# A Tyrosine-Rich Patch on a Thioredoxin Family Protein

How does a small protein hold on to a surface that is greasy in one place and charged in the next? The target, a thioredoxin family protein from Syntrophorhabdus aromaticivorans, poses that problem. Its site displays three tyrosines, Y19, Y22 and Y85, near the nonpolar residues P21, L24 and A25. Around them lie polar N18 and Q28, positive K53, and negative D29 and E87. A binder must cover the aromatic and nonpolar surface without burying a charge that has no partner.

The binder was a minibinder of 76 residues. Every structure and every ranking described here was computed; no experiment stands behind any of them, and whether any of these designs binds is unknown.

Target sequence: MKKAKKEDKPLILYFFTNYCPYCLAMDQDVLADRDIRTFLKNKAVYLRINADKRNDLTKFYSVRGYPTTSFLEPSGHRIIQIPGYIEKQDFRKVLAYATGKHYKTIGLMDFLKK

Starting binder sequence: GREEVKRKLKEKHGIEVLRFLDLKEAREKFKQLKPKYAAEVRYKGREYTAIVFEAKGKTRVAIFDGKRPIDTKRLN

Co-folded model of the target and the binder:
């Protein structure tokens, strides 16, 4: 959070539980991908949040299902919050949407069509 | 059916079905998945519960140690 402001990088919060097969599937299919890992390391502040232990954060961000991925501006303002499994290609597009600041000029659904 | 699923699990992922389980009980224990098949399996030298389900138009299997999923695989 403070690091995201310093580096002018979006903050990406990945909410999961230890009892969530879809979370494990997304971890394996998407978040373990080497290109996505490298992108997250270099272009964003990426935090994994265990909802089993951080009920305060799930309440604060209104997380109601898992997985849920929240994309925030470096300031902490919400860009978009996406509940559910996100396929690798869509995840790449949402990453570009947030890091390229496209959300300032276009909605996500229109951006995904490009 | 069951025989095709058993074959796919073994051939694609080395998951050996030991016996299929009652789907009614599996649907109660794993409600969030909406199981299509449930089985006891041997996987990587240990026995687990496997739940076959659909997500995003694809068929998957989740391997459980008790309530905790330890692995997932695509079947198609």
């Amino acid at each position: 959070m403070k690091k995201a402001k310093k580096e002018d990088k979006p903050l990406i919060l990945y909410f999961f539980t230890n009892y969530c097969p879809y979370c494990l599937a997304m971890d394996q299919d998407v978040l373990a991908d080497r290109d996505i890992r490298t992108f997250l390391k270099n272009k964003a502040v990426y935090l994994r949040i265990n909802a089993d232990k951080r009920n305060d954060l799930t309440k604060f961000y209104s997380v109601r299902g898992y997985p849920t991925t929240s994309f925030l501006e470096p300031s902490g303002h919400r860009i978009i919050q996406i509940p559910g499994y996100i396929e690798k290609q869509d995840f790449r597009k949402v990453l570009a949407y947030a890091t390229g600041k496209h959300y300032k000029t276009i909605g996500l659904m229109d951006f995904l069509k490009k | 059916g069951r025989e095709e699923v058993k074959r796919k699990l073994k051939e694609k992922h080395g998951i050996e079905v030991l016996r299929f389980l009652d789907l009614k009980e599996a649907r109660e224990k794993f409600k969030q998945l909406k199981p299509k098949y449930a089985a006891e399996v041997r996987y990587k030298g240990r026995e687990y519960t496997a739940i076959v389900f659909e997500a995003k138009g694809k068929t998957r299997v989740a391997i459980f140690d008790g309530k905790r999923p330890i692995d997932t695989k695509r079947l198609n």

The starting design was the first reference. Its modelled placement on the target was too uncertain for contacts to be read. Each mutant was made from the reference of the moment, meaning the best design so far, and replaced it only if it ranked higher.

## Strands 3 and 4 and their loops

The first mutant carried F53L, in strand 3 of the binder. It was predicted to destabilize the complex, so the reference stayed as it was. Leucine is nonpolar like phenylalanine but lacks the aromatic ring. Neither version had a dependable placement, so the contacts cannot explain the result.

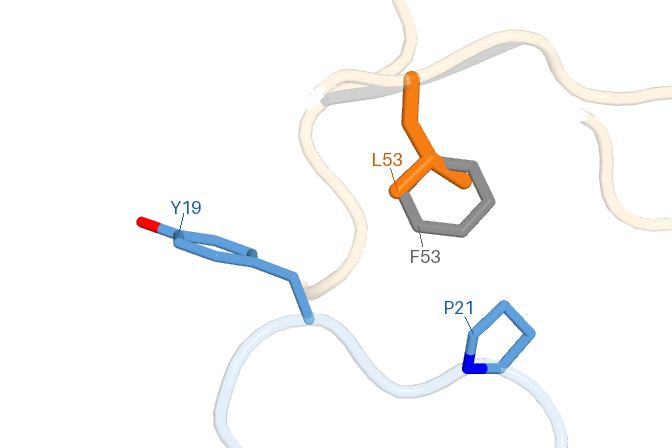
F53L in the binder, with the old side chain in gray, the new one in orange and the target's Y19 and P21 in blue. In every panel, a dashed line is a polar contact in that particular model; the discussion ignores those that don't recur across predictions.

The next mutant carried K67W, in a binder loop. It underperformed the reference in silico and was set aside. The substitution traded a flexible positive side chain for a large aromatic one, but with no trustworthy placement before or after, the cause stays open.

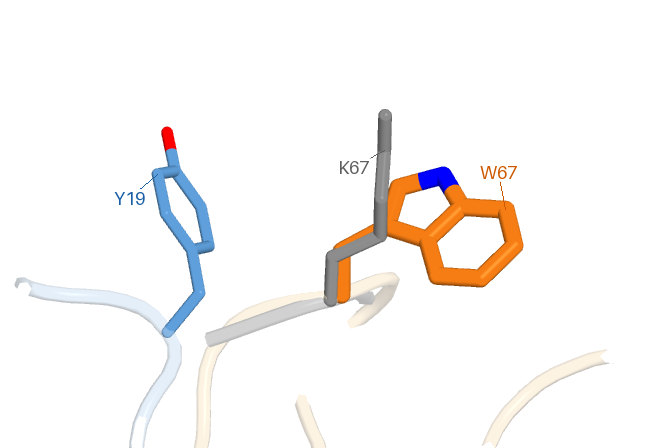
K67W in the binder, with the target's Y19.

Three substitutions came together in the next mutant: L33M in a loop, and R60A and F64M in strand 4. The combination was less likely to bind than the reference, by the model, and was not kept. R60A removed a positive charge and F64M an aromatic ring, but the contacts were unreadable and the three effects cannot be separated.

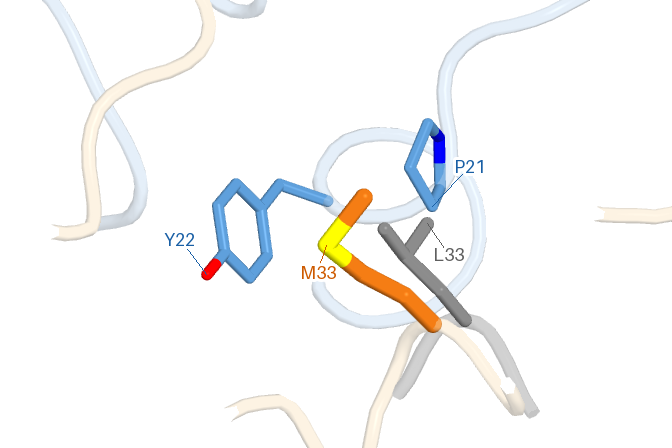
L33M in the binder, with the target's P21 and Y22.

Position 67 changed again with K67V, a small nonpolar side chain in place of lysine. This was expected to reduce affinity, and the reference was retained. Again no contacts could be assigned with confidence, so they offer no reason.

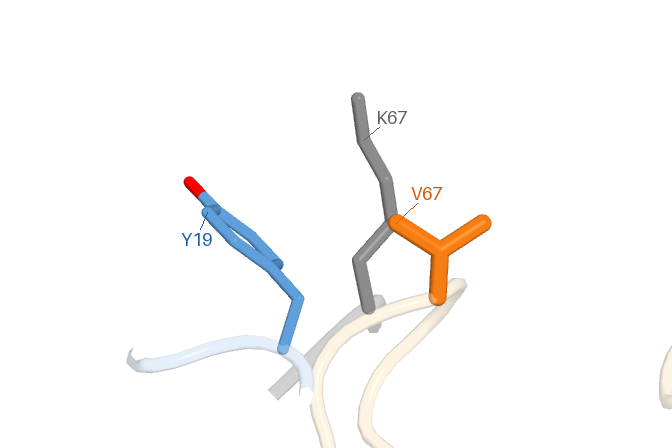
K67V in the binder, with the target's Y19.

K56L altered the loop that follows strand 3. This mutant was predicted to improve binding, and it became the new reference. K56 had no readable contacts beforehand; L56 packed against Y22 and Y85 of the target. A likely reason is that leucine's nonpolar side chain suits the faces of two tyrosines.

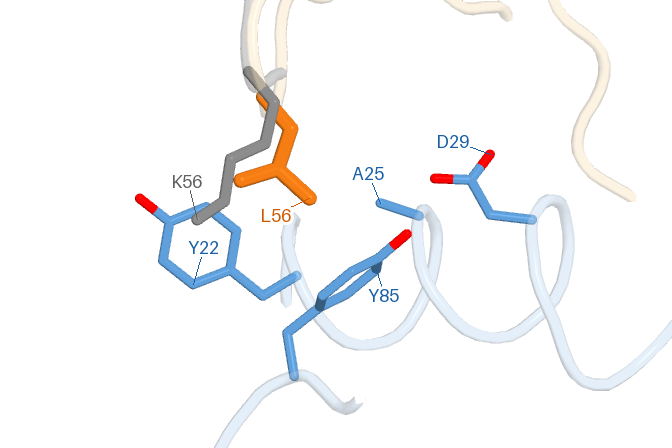
K56L in the binder, with the target's Y22, A25, D29 and Y85.

The next mutant combined K29I in helix 2, K67G in the loop and P69F in strand 5. It was predicted to impair binding severely, and the reference stood. There, K29 had only grazed Y19, the backbone of K67 had hydrogen-bonded to N18, and P69 had packed against N18 and L24. In the mutant, none of these contacts could be placed with confidence. The model does not show which substitution did the damage.

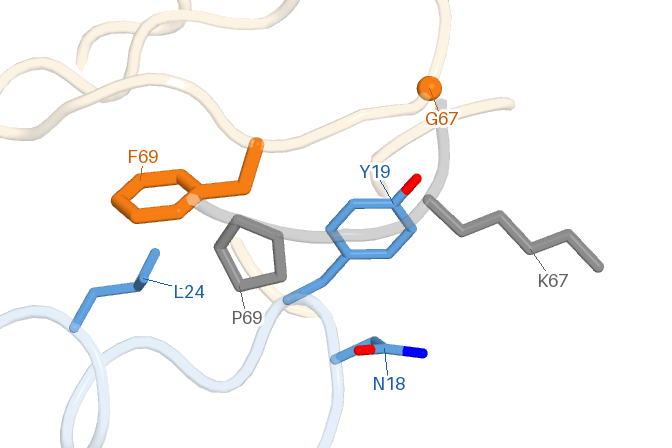
P69F and K67G in the binder, with the target's N18, Y19 and L24.

## Strand 5 and the aromatic side chains

R68Y put a tyrosine into strand 5 of the binder. The mutant outperformed the reference in silico by a wide margin and took its place. R68 had made only slight contact with N18, while Y68 packed against K53 of the target. The inference is simple: arginine and K53 are both positive and repel each other, whereas tyrosine offers an uncharged aromatic surface.

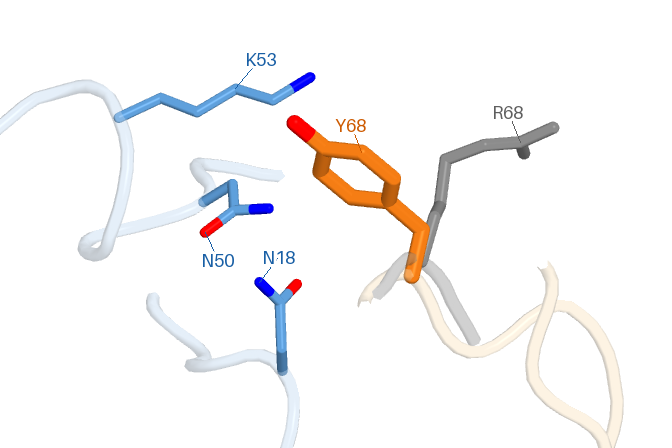
R68Y in the binder, with the target's N18, N50 and K53.

F30Y added a hydroxyl group to an aromatic side chain in a binder loop. It was predicted to destabilize the complex, and F30 was kept. Both side chains packed against Y19 of the target, so the listed contacts do not account for the drop.

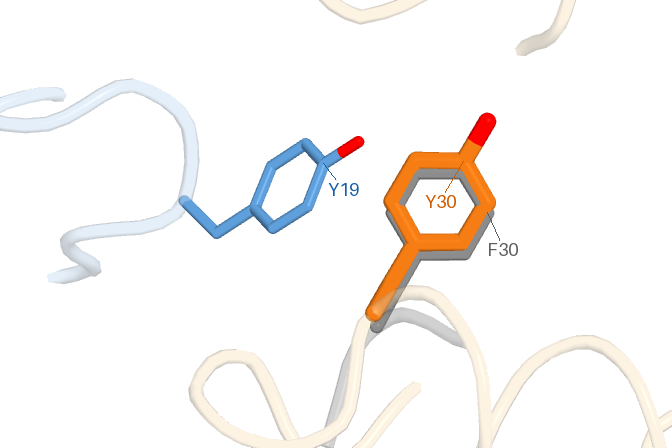
F30Y in the binder, with the target's Y19.

F64V shortened a side chain in strand 4. By the model, this mutant was far less likely to bind, and the reference was unchanged. F64 had packed against Y19; V64 made only marginal contact with it. The backbone of K67 gained a hydrogen bond to Y19 and P69 now packed there too, but T72 lost its packing on L24. Valine is probably too small to replace the ring.

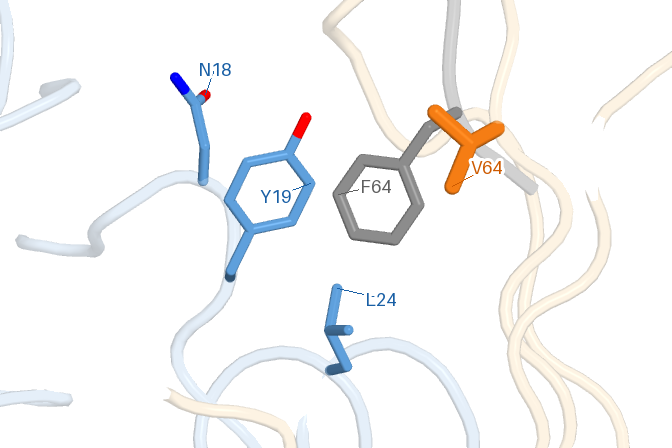
F64V in the binder, with the target's N18, Y19 and L24.

The following mutant joined F30V in the loop with Y68H and R74E in strand 5. A large loss of affinity was expected, and the reference carried on. In it, F30 packed against Y19, Y68 against K53 and R74 against Q28. After the changes, the model no longer gave a reliable placement for any of the three. The losses fit the ranking, but they cannot be divided among the substitutions.

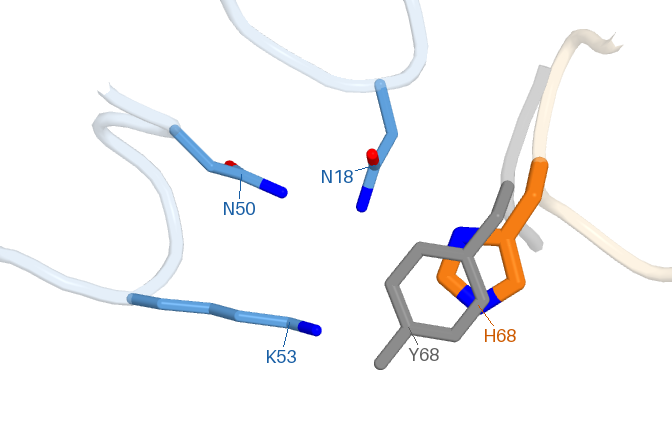
Y68H in the binder, with the target's N18, N50 and K53.

## The strand 4 arginine and the loop positions

R60W replaced a charged side chain in strand 4 with a large aromatic one. The substitution was predicted to impair binding, so R60 stayed. R60 had packed against A25, hydrogen-bonded to Q28 and formed a salt bridge with D29. W60 packed against L24 instead, in a different overall pose. Tryptophan carries no charge to pair with D29, which may explain the loss, though the shifted pose complicates the comparison.

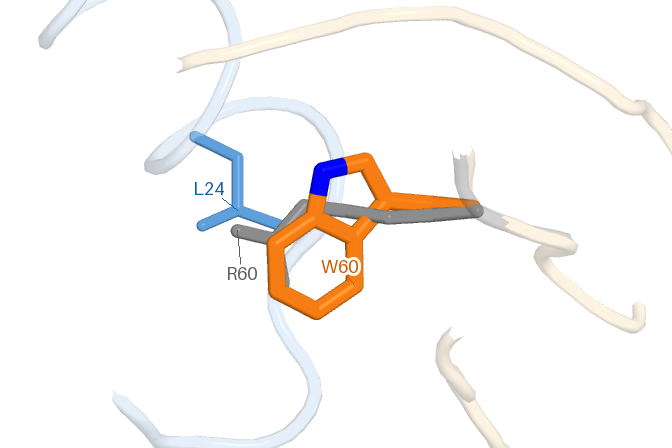
R60W in the binder, with the target's L24.

Q32R introduced a positive charge into the loop near F30. It was predicted to destabilize the complex strongly, and the reference held. Q32 had packed against Y19; R32 kept no lasting contact with the target. Arginine's greater size and its charge may both have fitted poorly here.

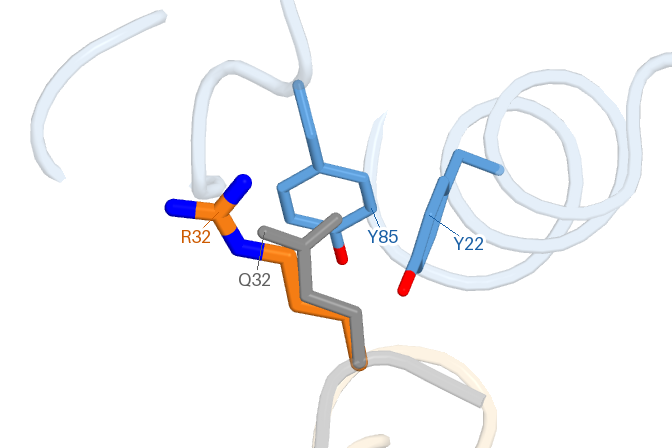
Q32R in the binder, with the target's Y22 and Y85.

The next mutant brought together F30Y, Q32E and L56K, all in loops. It performed on a par with the reference in silico, and the reference was not replaced. Y30 and E32 still packed against Y19, as F30 and Q32 had. K56 still packed against Y22 and Y85, and added a salt bridge with E87. That opposite-charge pairing brought no net gain to the combination, and any effects that cancelled one another remain hidden.

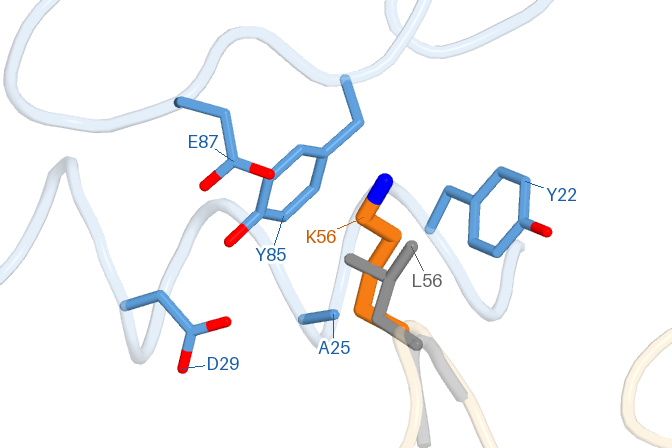
L56K in the binder, with the target's Y22, A25, D29, Y85 and E87.

## The strand 5 proline and the neighboring loops

P69L exchanged a compact ring in strand 5 for a longer, more flexible nonpolar side chain. Affinity was expected to fall sharply, and P69 was retained. P69 had packed against N18 and L24, but with L69 the model lost its confident placement. Since both residues are nonpolar, the difference in size and flexibility is the likelier cause.

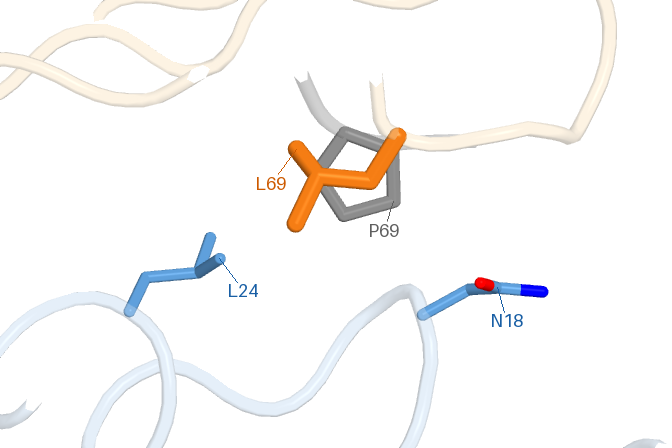
P69L in the binder, with the target's N18 and L24.

Another mutant combined R7K in helix 1, Q32P in the loop and R74E in strand 5. It underperformed the reference in silico and went no further. Position 7 had no lasting contact with the target before or after. P32 left Y19 to pack against Y22 and Y85, while E74 lost the packing on Q28 that R74 had made. The overall pose changed as well, so no single substitution can be blamed.

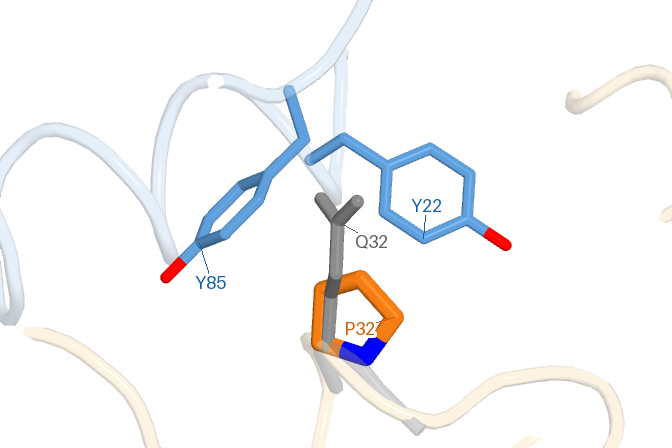
Q32P in the binder, with the target's Y22 and Y85.

Q32E and L56K appeared together again, this time with K67E. This mutant was predicted to stabilize the complex and became the new reference. E32 packed against P21 as well as Y19, and K56 kept the packing on Y22 and Y85. K67 had made only light contact with N18 and Y19; E67 formed a salt bridge with K53, and its backbone hydrogen-bonded to N18. Y68 also gained a hydrogen bond to K53. Negative glutamate beside positive K53 is a plausible source of the gain. The earlier combination of Q32E and L56K, without K67E, had brought no advantage, but it also carried F30Y, so the credit is not settled.

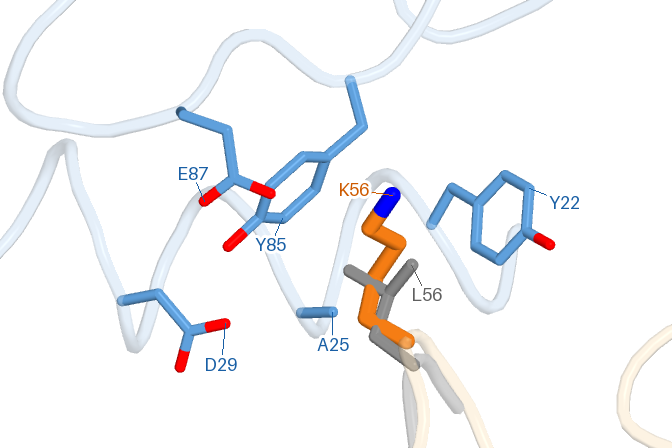
L56K in the binder, with the target's Y22, A25, D29, Y85 and E87.

## Around the edge and back to the loop

Y37H changed a residue in strand 2. The mutant was predicted to bind about as well as the reference, which stayed in place. Neither Y37 nor H37 held any lasting contact with the target, which fits the flat result. Elsewhere, K56 gained a salt bridge with E87, again without a clear benefit.

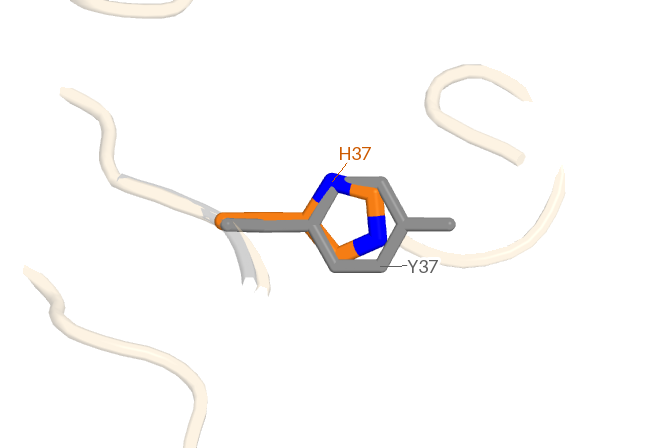
Y37H in the binder, where no target residue is close enough to be drawn.

The next mutant united F30M in the loop, A62W in strand 4 and T72L in strand 5. It was predicted to impair binding greatly, and the reference remained. M30 still packed against Y19. W62 packed against Y19 and L24, where A62 had only brushed L24. L72 packed against L24 and Q28, and its backbone hydrogen-bonded to Q28. Yet E32 lost its packing on Y19, the backbone of E67 its hydrogen bond to N18, and Y68 its hydrogen bond to K53. The added bulk may have disturbed these neighbors, though the substitutions cannot be judged separately.

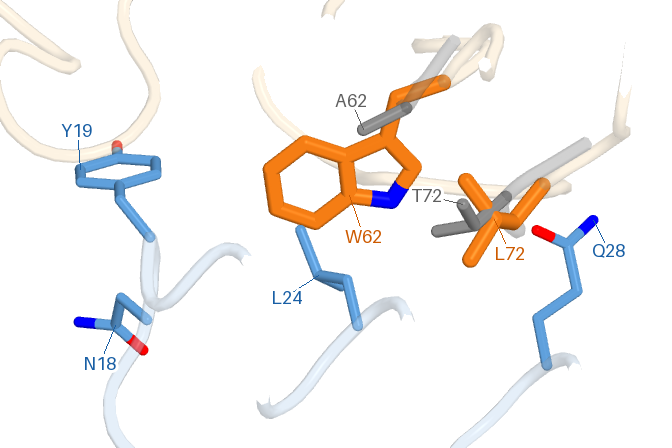
T72L and A62W in the binder, with the target's N18, Y19, L24 and Q28.

F30Y was then tested alone on the newer reference. The model foresaw no real change in binding, and F30 was kept. Both side chains packed against Y19. The same substitution had ranked lower on an earlier reference, so its effect seems to depend on the rest of the design, in a way the contacts do not reveal.

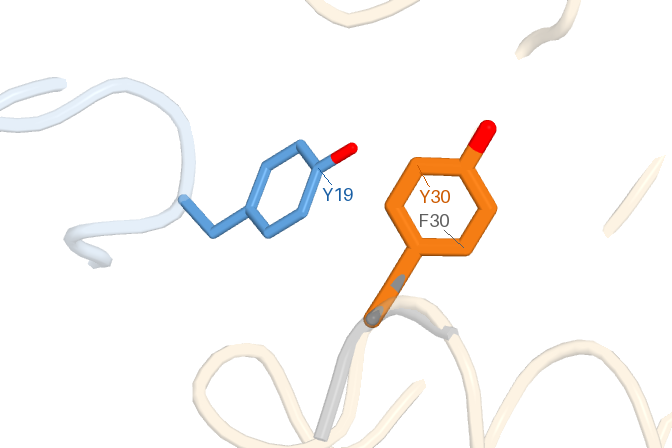
F30Y in the binder, with the target's Y19.

## The leading design

The best design overall was the mutant that introduced Q32E, L56K and K67E on top of R68Y. Position 56 had returned to its original lysine, so three residues differed from the start: E32, E67 and Y68. It was predicted to bind far better than the starting design, in a pose the model held with confidence.

Final binder sequence: GREEVKRKLKEKHGIEVLRFLDLKEAREKFKELKPKYAAEVRYKGREYTAIVFEAKGKTRVAIFDGEYPIDTKRLN

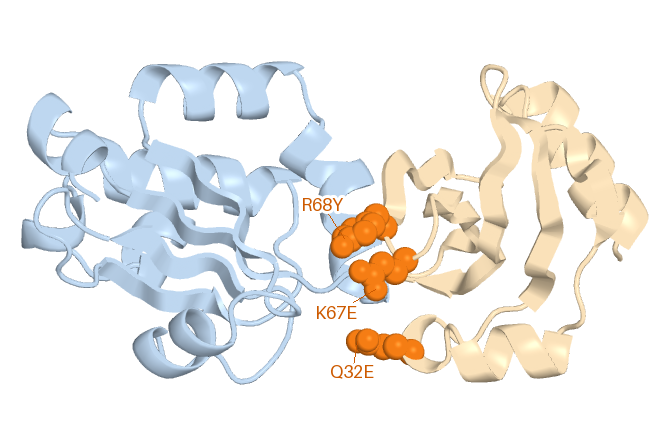
The whole final complex, with the target in pale blue, the binder in pale orange and the side chains that differ from the start as orange spheres.

## What this target wants from a binder

The predictions favor aromatic side chains around Y19. F64 was the clearer case, since valine alone cost a great deal. At position 30, phenylalanine was never beaten, but tyrosine sometimes matched it. F53 packed against P21 and L24 in the leading design, and leucine there ranked lower.

Near K53, the predictions favor Y68 over arginine, and they lean toward a negative residue at position 67, although E67 was never tested alone. Beside them, P69 is best left as proline: leucine alone was strongly disfavored, and phenylalanine appeared only in a failed combination.

Toward D29, a positive side chain is favored at position 60, where arginine met both D29 and Q28. Position 32 accepted glutamine or glutamate, but arginine was heavily penalized. Position 56 is more forgiving, since leucine and lysine both packed against Y22 and Y85, and lysine's occasional salt bridge with E87 brought no clear advantage.

The predictions advise against placing positive charge next to K53, shrinking the ring at position 64, or replacing the compact proline at 69. They also caution that new contacts are not enough: bulkier residues at 62 and 72, introduced together with F30M, gained packing while the complex as a whole was predicted to weaken.